The target is a lipid/polyisoprenoid-binding YceI-like domain-containing protein from Psychrosphaera: MTMKLSASLLLPLMFVSASSFADWTLNNDKSNLNFISVKKSAVVEVHHFKTLTGTVEDKSGKTSIEIDLTSPETMIPIRNDRLQSMLFQTDMYPKAIIMAKVDAKKVNQLKSGQSFQDKQTLTLDLHGVKKLFVADIQVTKLAANVINVSSVKPIVLNAADFKLVEGINALRDIAGLPSITTQVPVTFNLVFDAK

The starting design is an 87-residue minibinder: SDLREIRREFRRLMRAFRRLIRLDVEEIGEKIMLRLQTKIVRRLSRLRKFVEYVYNRLKERGADSEDIRELERMLEKLEDVGAYYTI

This is the structural model for those sequences.
């Protein structure tokens, strides 16, 4: 009774495959951030900013988005001018900055056409004040090198939190209106391209 | 009278506003449009204050209710013009 020692020990060379993202850059032409105003308690209008810039670091998920506050578009030049001079005070505060740390692992696991929804903590720096928000977002991999990030629900800003009530009241008073609402819904649809 | 002057300035302002909103900002440029809009907003502010002054005086005196209602309608239309130029 012969015991066969068959030990062809193939030591597998373990390939450790690390997935990595390229850094991501916001595509301004395909991106939008809206804010909603309400005047006279009932007149609702949607505005946006023409110039957004942003980056996402692929390994850390560190995200920075800059809103150029000199770029509001309301379709009416005097409104655009008054927003800059009377509300945002863009000589002193030319930019709003959104900072976040996204889940790089979940983003990296997306295949083209796939999406996930998440609650994303972000910091908004606006008018010299920083505040935390939790945004409901959807992240979609549009192509190998293209990601879309959309708000699922509006983020509602309170102008009082950013010392903006005085500016809103000045805009109200110059127009002779009874009211402009100080709660401001914000939505976004952001496209990022891989470098 | 103050009412006659108010009616004249109101008609002039409304004509200027109707002409201005028909202009194309891409044709005349943002700087020119901003200058024209600034001018009309200043005229609006002056007229609104004058109408409010006369309205309050007529209300205190118990003046003709038709004149008071006319001024109220003007104030509403001036508010609409003001609303056009703010968020």
């Amino acid at each position: 009774m012969t015991m066969k020692l068959s030990a062809s020990l193939l030591l597998p060379l373990m390939f450790v495959s690390a997935s990595s993202f390229a850094d991501w850059t916001l595509n301004n032409d395909k991106s939008n951030l809206n804010f909603i105003s309400v005047k006279k308690s009932a007149v609702v209008e949607v505005h946006h900013f023409k110039t957004l810039t942003g980056t996402v670091e692929d390994k850390s998920g560190k995200t920075s988005i800059e809103i150029d506050l000199t770029s509001p578009e309301t379709m009416i030049p005097i409104r655009n001018d008054r927003l800059q001079s009377m509300l945002f005070q863009t000589d002193m505060y030319p930019k709003a900055i959104i900072m976040a740390k996204v889940d790089a692992k979940k983003v990296n696991q997306l295949k083209s056409g796939q999406s996930f929804q998440d609650k994303q903590t972000l910091t908004l720096d606006l008018h010299g004040v920083k505040k935390l928000f939790v945004a409901d977002i959807q992240v979609t991999k549009l192509a190998a090198n293209v990601i879309n990030v959309s708000s699922v629900k509006p983020i509602v800003l309170n102008a009082a939190d950013f010392k903006l009530v005085e500016g809103i009241n000045a805009l109200r008073d110059i127009a002779g209106l009874p009211s402009i609402t100080t709660q401001v819904p914000v939505t976004f649809n952001l496209v990022f391209d891989a470098k | 009278s103050d009412l006659r002057e108010i009616r004249r300035e109101f008609r002039r302002l409304m004509r200027a506003f109707r002409r201005l909103i028909r202009l194309d900002v891409e044709e005349i440029g943002e700087k020119i449009m901003l200058r024209l809009q600034t001018k009309i907003v200043r005229r609006l502010s002056r007229l609104r204050k004058f109408v409010e002054y006369v309205y309050n005086r007529l209300k205190e005196r118990g003046a003709d209710s038709e004149d008071i209602r006319e001024l109220e309608r003007m104030l509403e239309k001036l508010e609409d013009v003001g609303a056009y130029y703010t968020i």

The site combines two helical patches of the target, around P77 to L83 and L171 to A175, with neighboring loops and strand residues such as S37, K39 and H47. The binder meets it with its second helix, third helix and C-terminal tail. Every mutation is in the binder and is made on the best design so far, the current lead. All structures and outcomes here are computed predictions, and none has been checked by experiment.

## Design 1: Q37E

Given Q37E, the binder will likely bind the target better. In helix 2, glutamine rests against target I78 and hydrogen-bonds to its backbone. Glutamate keeps both interactions and also reaches target P77. It has the same length, and its carboxylate may be a better acceptor for a backbone NH. Q37E is carried forward in the current lead.

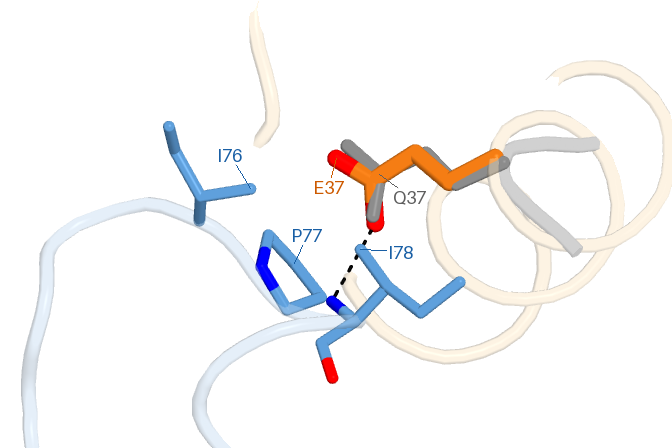
Q37E with target I76, P77 and I78, showing the old side chain in gray, the new one in orange and target residues in blue. Dashes in these pictures mark polar contacts in a single prediction; the description keeps to bonds found in a majority of the models.

## Design 2: E9R

Set against the current lead, E9R is indistinguishable in predicted binding. Position 9 lies in helix 1, where neither side chain keeps up a contact with the target, so the reversed charge probably has little to act on. E9 stays.

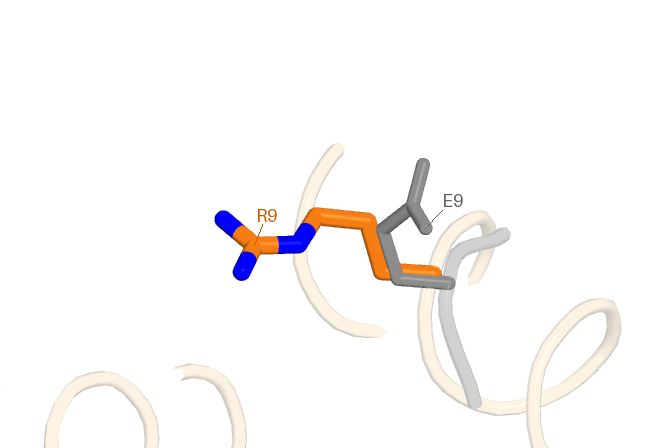
E9R, with no target residue close enough to draw.

## Design 3: K31E

The modeled complex suggests that K31E leaves binding essentially unchanged. Although it belongs to helix 2, position 31 has no lasting partner on the target as either lysine or glutamate. The lead keeps K31.

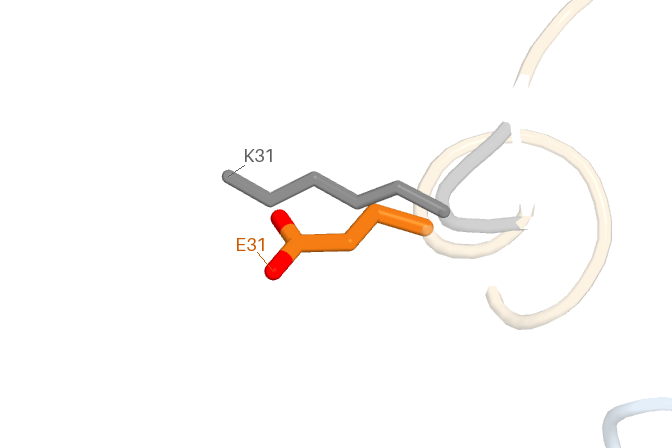
K31E, with no target residue near enough to appear.

## Design 4: R48I

In simulations of the complex, R48I is predicted to bind less favorably than the current lead. Arginine extends from helix 2 to lie against target G176, while the shorter, branched isoleucine loses touch with the target. Binder E79 and A83 also lose packing against target K40 and K39, respectively, although the backbone of binder Y85 gains a hydrogen bond to target R82. Reach appears to matter here, and R48 stays.

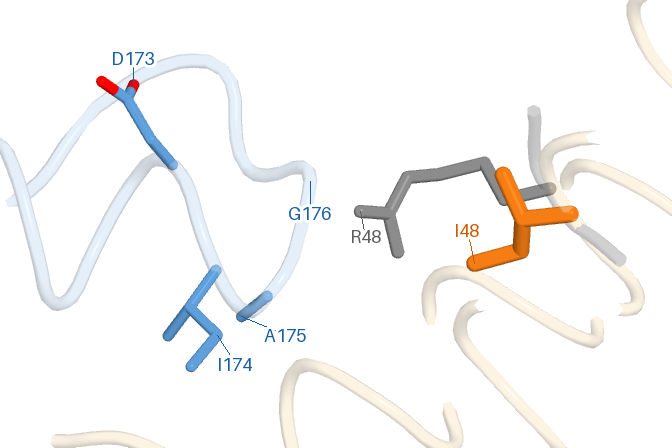
R48I beside target D173, I174, A175 and G176.

## Design 5: V41F

With V41F, the binder will likely bind no differently. Valine in helix 2 touches target I78, and phenylalanine spreads farther, to target R82, I174 and A175. Meanwhile, binder T86 loses its hydrogen bond to the backbone of target L171. That loss may cancel the benefit of covering more surface. V41 is retained.

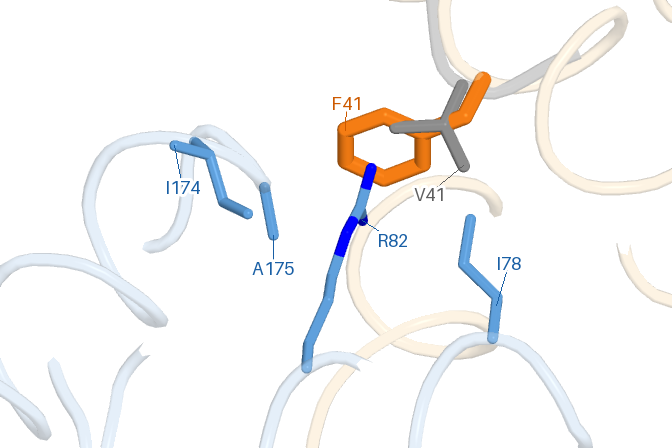
V41F among target I78, R82, I174 and A175.

## Design 6: G82K

Compared with the current lead, G82K is far inferior in predicted binding. The helix 3 glycine only grazes target A175 and L177. Lysine presses against A175, but binder R48 loses target G176, and binder E79 loses its packing and salt bridge with target K40.

New links form elsewhere, from binder E30 to target K50 and from binder Y85 to target R82. A plausible reading is that a long side chain does not fit here without shifting the binder. Glycine stays.

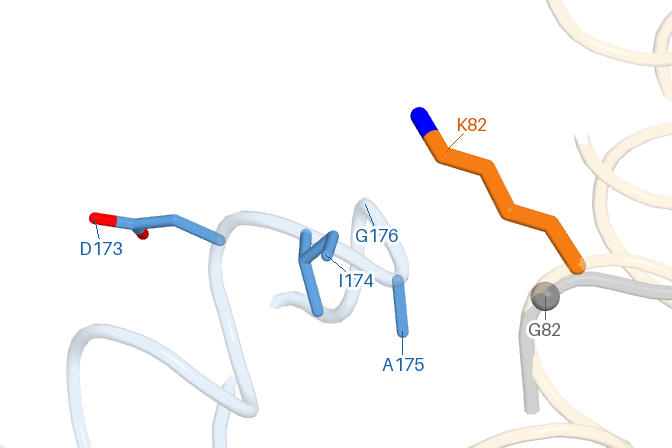
G82K beside target D173, I174, A175 and G176.

## Design 7: E60R

According to the model, E60R neither tightens nor loosens binding. This helix 2 position makes no persistent target contact before or after, which probably explains why either charge is tolerated. The lead is unchanged.

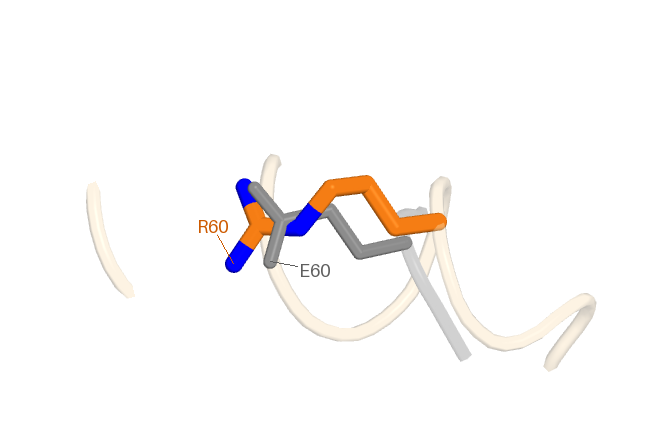
E60R, with no target residue within drawing range.

## Design 8: E37S

The simulated E37S variant is expected to bind less favorably than the current lead. Serine still touches target I78, but gives up glutamate's hydrogen bond to that residue's backbone and its contact with target P77. Binder V41 also slips off I78. Serine can form hydrogen bonds, but it seems too short to make this one. E37 stays.

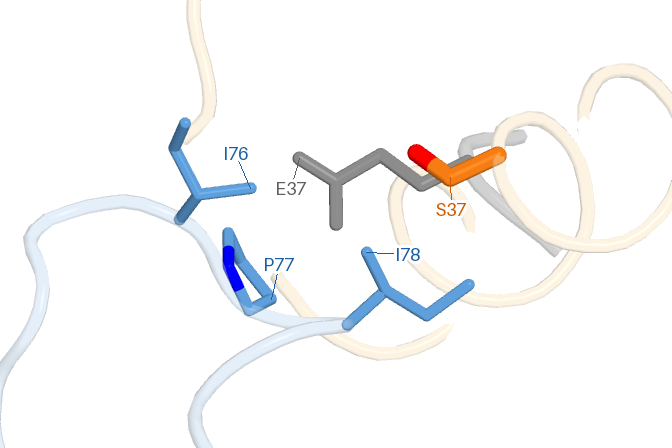
E37S next to target I76, P77 and I78.

## Design 9: T38V

A binder carrying T38V will likely bind much as the current lead does. Replacing threonine's hydroxyl with a methyl preserves the shape of this helix 2 residue, and both versions merely brush target I78. The contact is probably too marginal for extra hydrophobicity to count, and T38 remains.

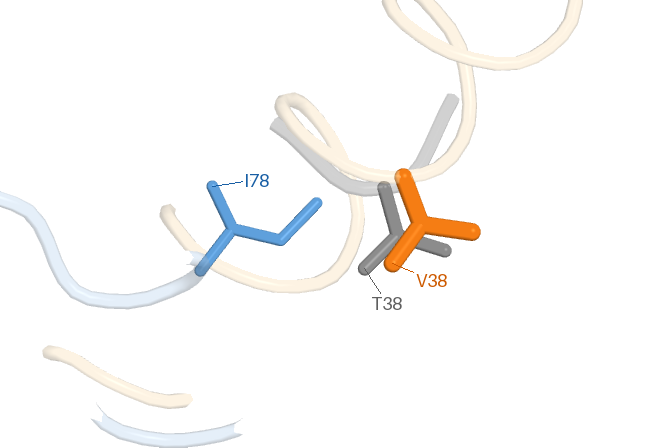
T38V near target I78.

## Design 10: Y84F

Weighed against the current lead, Y84F is indistinguishable in computed binding. Either ring in helix 3 lies against target I76, and the hydrogen bond to target R79 survives because it comes from the binder's backbone. The tyrosine hydroxyl looks dispensable, but removing it brings no predicted gain, so Y84 stays.

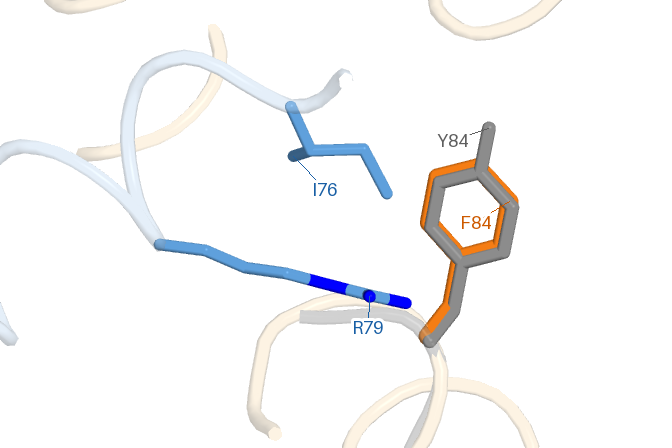
Y84F with target I76 and R79.

## Design 11: M33F

The modeled complex suggests that M33F greatly loosens binding. Both methionine and phenylalanine sit against target P77 from helix 2, so the contacts do not explain the drop. Perhaps flexible methionine adapts to this surface in a way that a rigid ring cannot. The lead keeps M33.

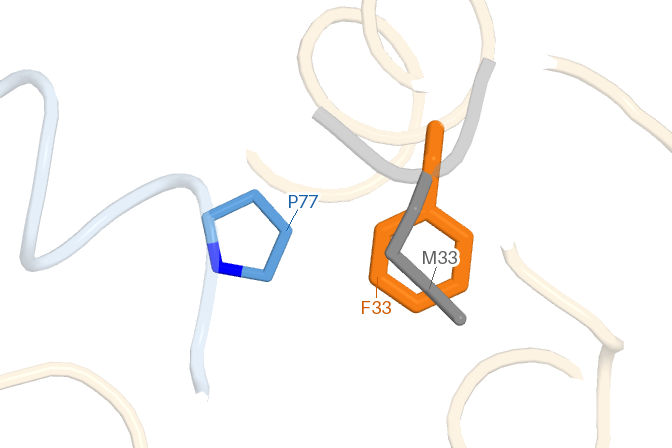
M33F beside target P77.

## Design 12: E79F

In simulations, E79F is predicted to bind less favorably than the current lead. The helix 3 glutamate lies along target K40 and forms a salt bridge with it. Phenylalanine cannot pair with that charge and meets target G176 instead.

The surroundings rearrange too. Binder A83 loses packing against target K39 and L177, and binder R48 trades target G176 for a hydrogen bond to the backbone of target I174. The new contacts apparently do not repay the losses, and E79 stays.

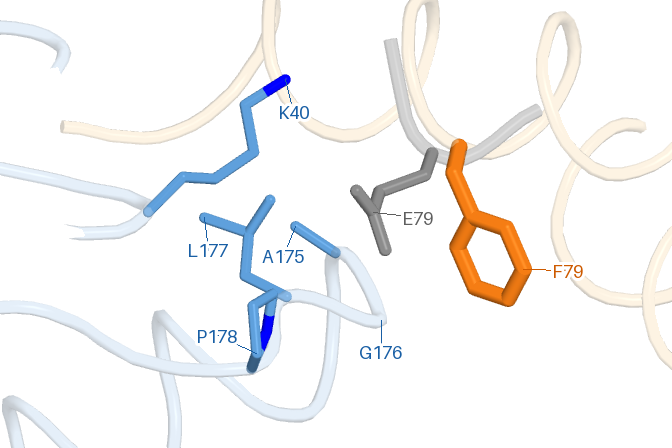
E79F with target K40, A175, G176, L177 and P178.

## Design 13: E37T

Given E37T, the binder will likely bind far worse. Threonine keeps contact with target I78 but loses both the hydrogen bond to its backbone and the contact with target P77. Like serine, it is probably too short. Its branching near the backbone may also suit helix 2 poorly, though the contacts alone do not explain the larger penalty. The mutation is dropped.

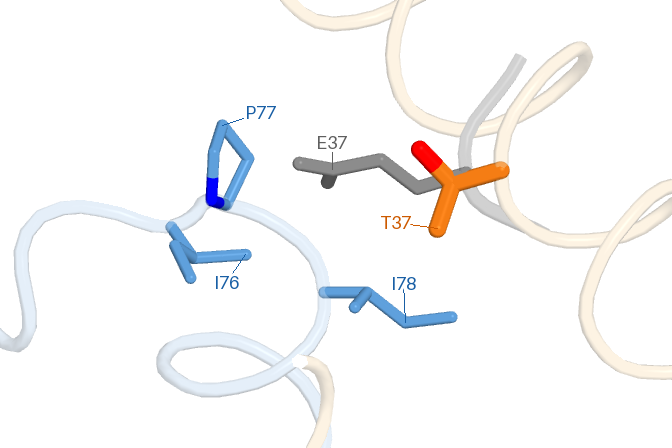
E37T next to target I76, P77 and I78.

## Design 14: E37N

Set beside the current lead, E37N is far inferior in predicted binding. Asparagine also touches target I78 while missing its backbone and target P77. Binder Y85 loses target I76 while gaining a hydrogen bond to target R82, and binder I87 loses target R79. The original glutamine makes the I78 hydrogen bond with the same amide group on a chain one carbon longer, which again points to reach. E37 remains.

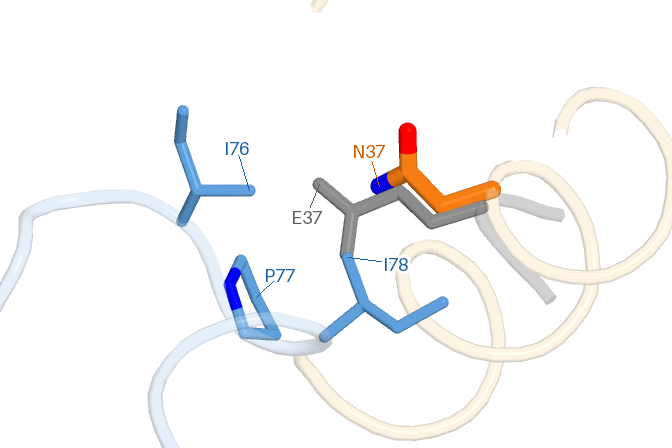
E37N alongside target I76, P77 and I78.

## Design 15: T86Y

The model indicates that T86Y loosens binding sharply. In the binder's tail, threonine nestles against target A175 and L177 and hydrogen-bonds to the backbone of target L171. Tyrosine keeps the main-chain hydrogen bonds to target K39 and R79 and adds packing against target K39, L171 and I180, but the L171 hydrogen bond disappears.

Binder I87 also loses packing against target S37 and L171, and binder A83 loses target L177. The large ring probably makes room for itself at its neighbors' expense. T86 stays.

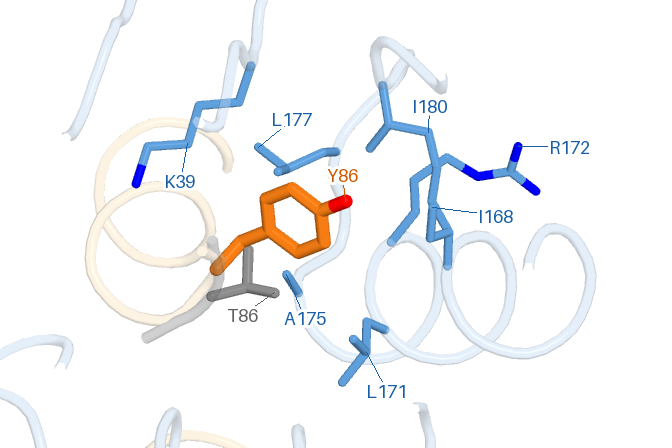
T86Y among target K39, L171, A175, L177 and I180.

## Design 16: S45A

The simulated S45A variant is expected to bind about as favorably as the current lead. Neither residue holds a contact with the target from this spot in helix 2. Alanine generally favors helices, but no benefit shows here, and S45 is kept.

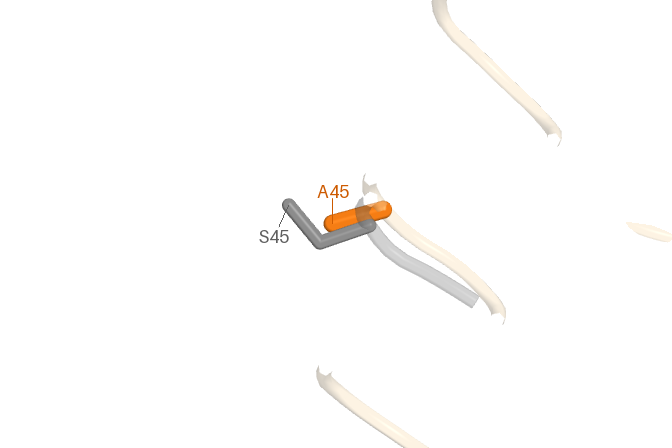
S45A, with no target residue close enough to show.

## Design 17: L44H

With L44H, the binder will likely bind the target better. Leucine in helix 2 has no sustained target contact, and histidine only skims target A175. Elsewhere, the backbone of binder Y85 gains a hydrogen bond to target R82, while binder I87 loses contact with target R79. That same hydrogen bond appears in several designs that fare worse, so the contacts leave the improvement largely unexplained. L44H is carried forward.

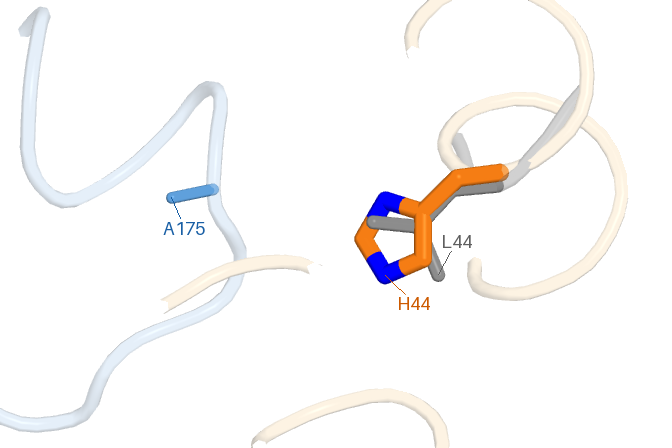
L44H near target A175.

## The resulting binder

The best design overall combines Q37E and L44H. It is predicted to bind better than the starting design, and its interface is modeled with confidence.

Its sequence is: SDLREIRREFRRLMRAFRRLIRLDVEEIGEKIMLRLETKIVRRHSRLRKFVEYVYNRLKERGADSEDIRELERMLEKLEDVGAYYTI

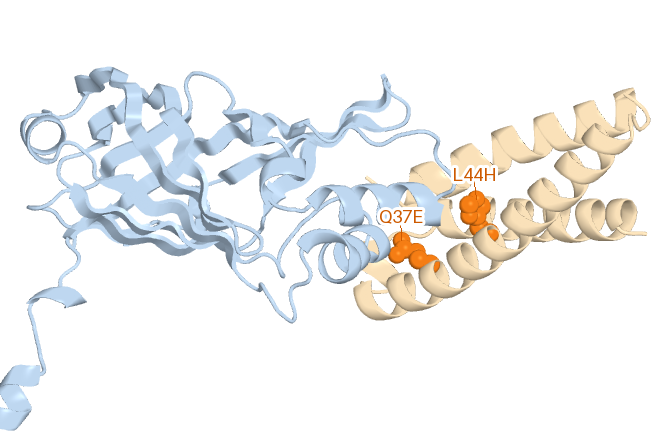
The whole final complex, with the target in pale blue, the binder in pale orange and the Q37E and L44H side chains as orange spheres.

## What this target wants

Along binder helix 2, the predictions favor a long hydrogen-bond acceptor at position 37 that can reach the backbone of target I78, with glutamate the best of those tried. Binder M33 and L34 supply nonpolar contact around target P77, and the long R48 reaches target G176. Histidine is preferred to leucine at 44, for unclear reasons.

In helix 3 and the tail, they favor acidic E79 and D80 opposite target K40, glycine at 82, and a compact threonine at 86 that hydrogen-bonds to the backbone of target L171. Binder residues 83 to 87 combine backbone hydrogen bonds with nonpolar packing, and either tyrosine or phenylalanine serves at 84.

The models argue against short side chains at binder position 37, isoleucine at 48, lysine at 82, and the aromatic rings tried at 33, 79 and 86. Charge reversals away from the interface make little predicted difference, and extra contact seems to offer little when it costs an existing hydrogen bond or salt bridge.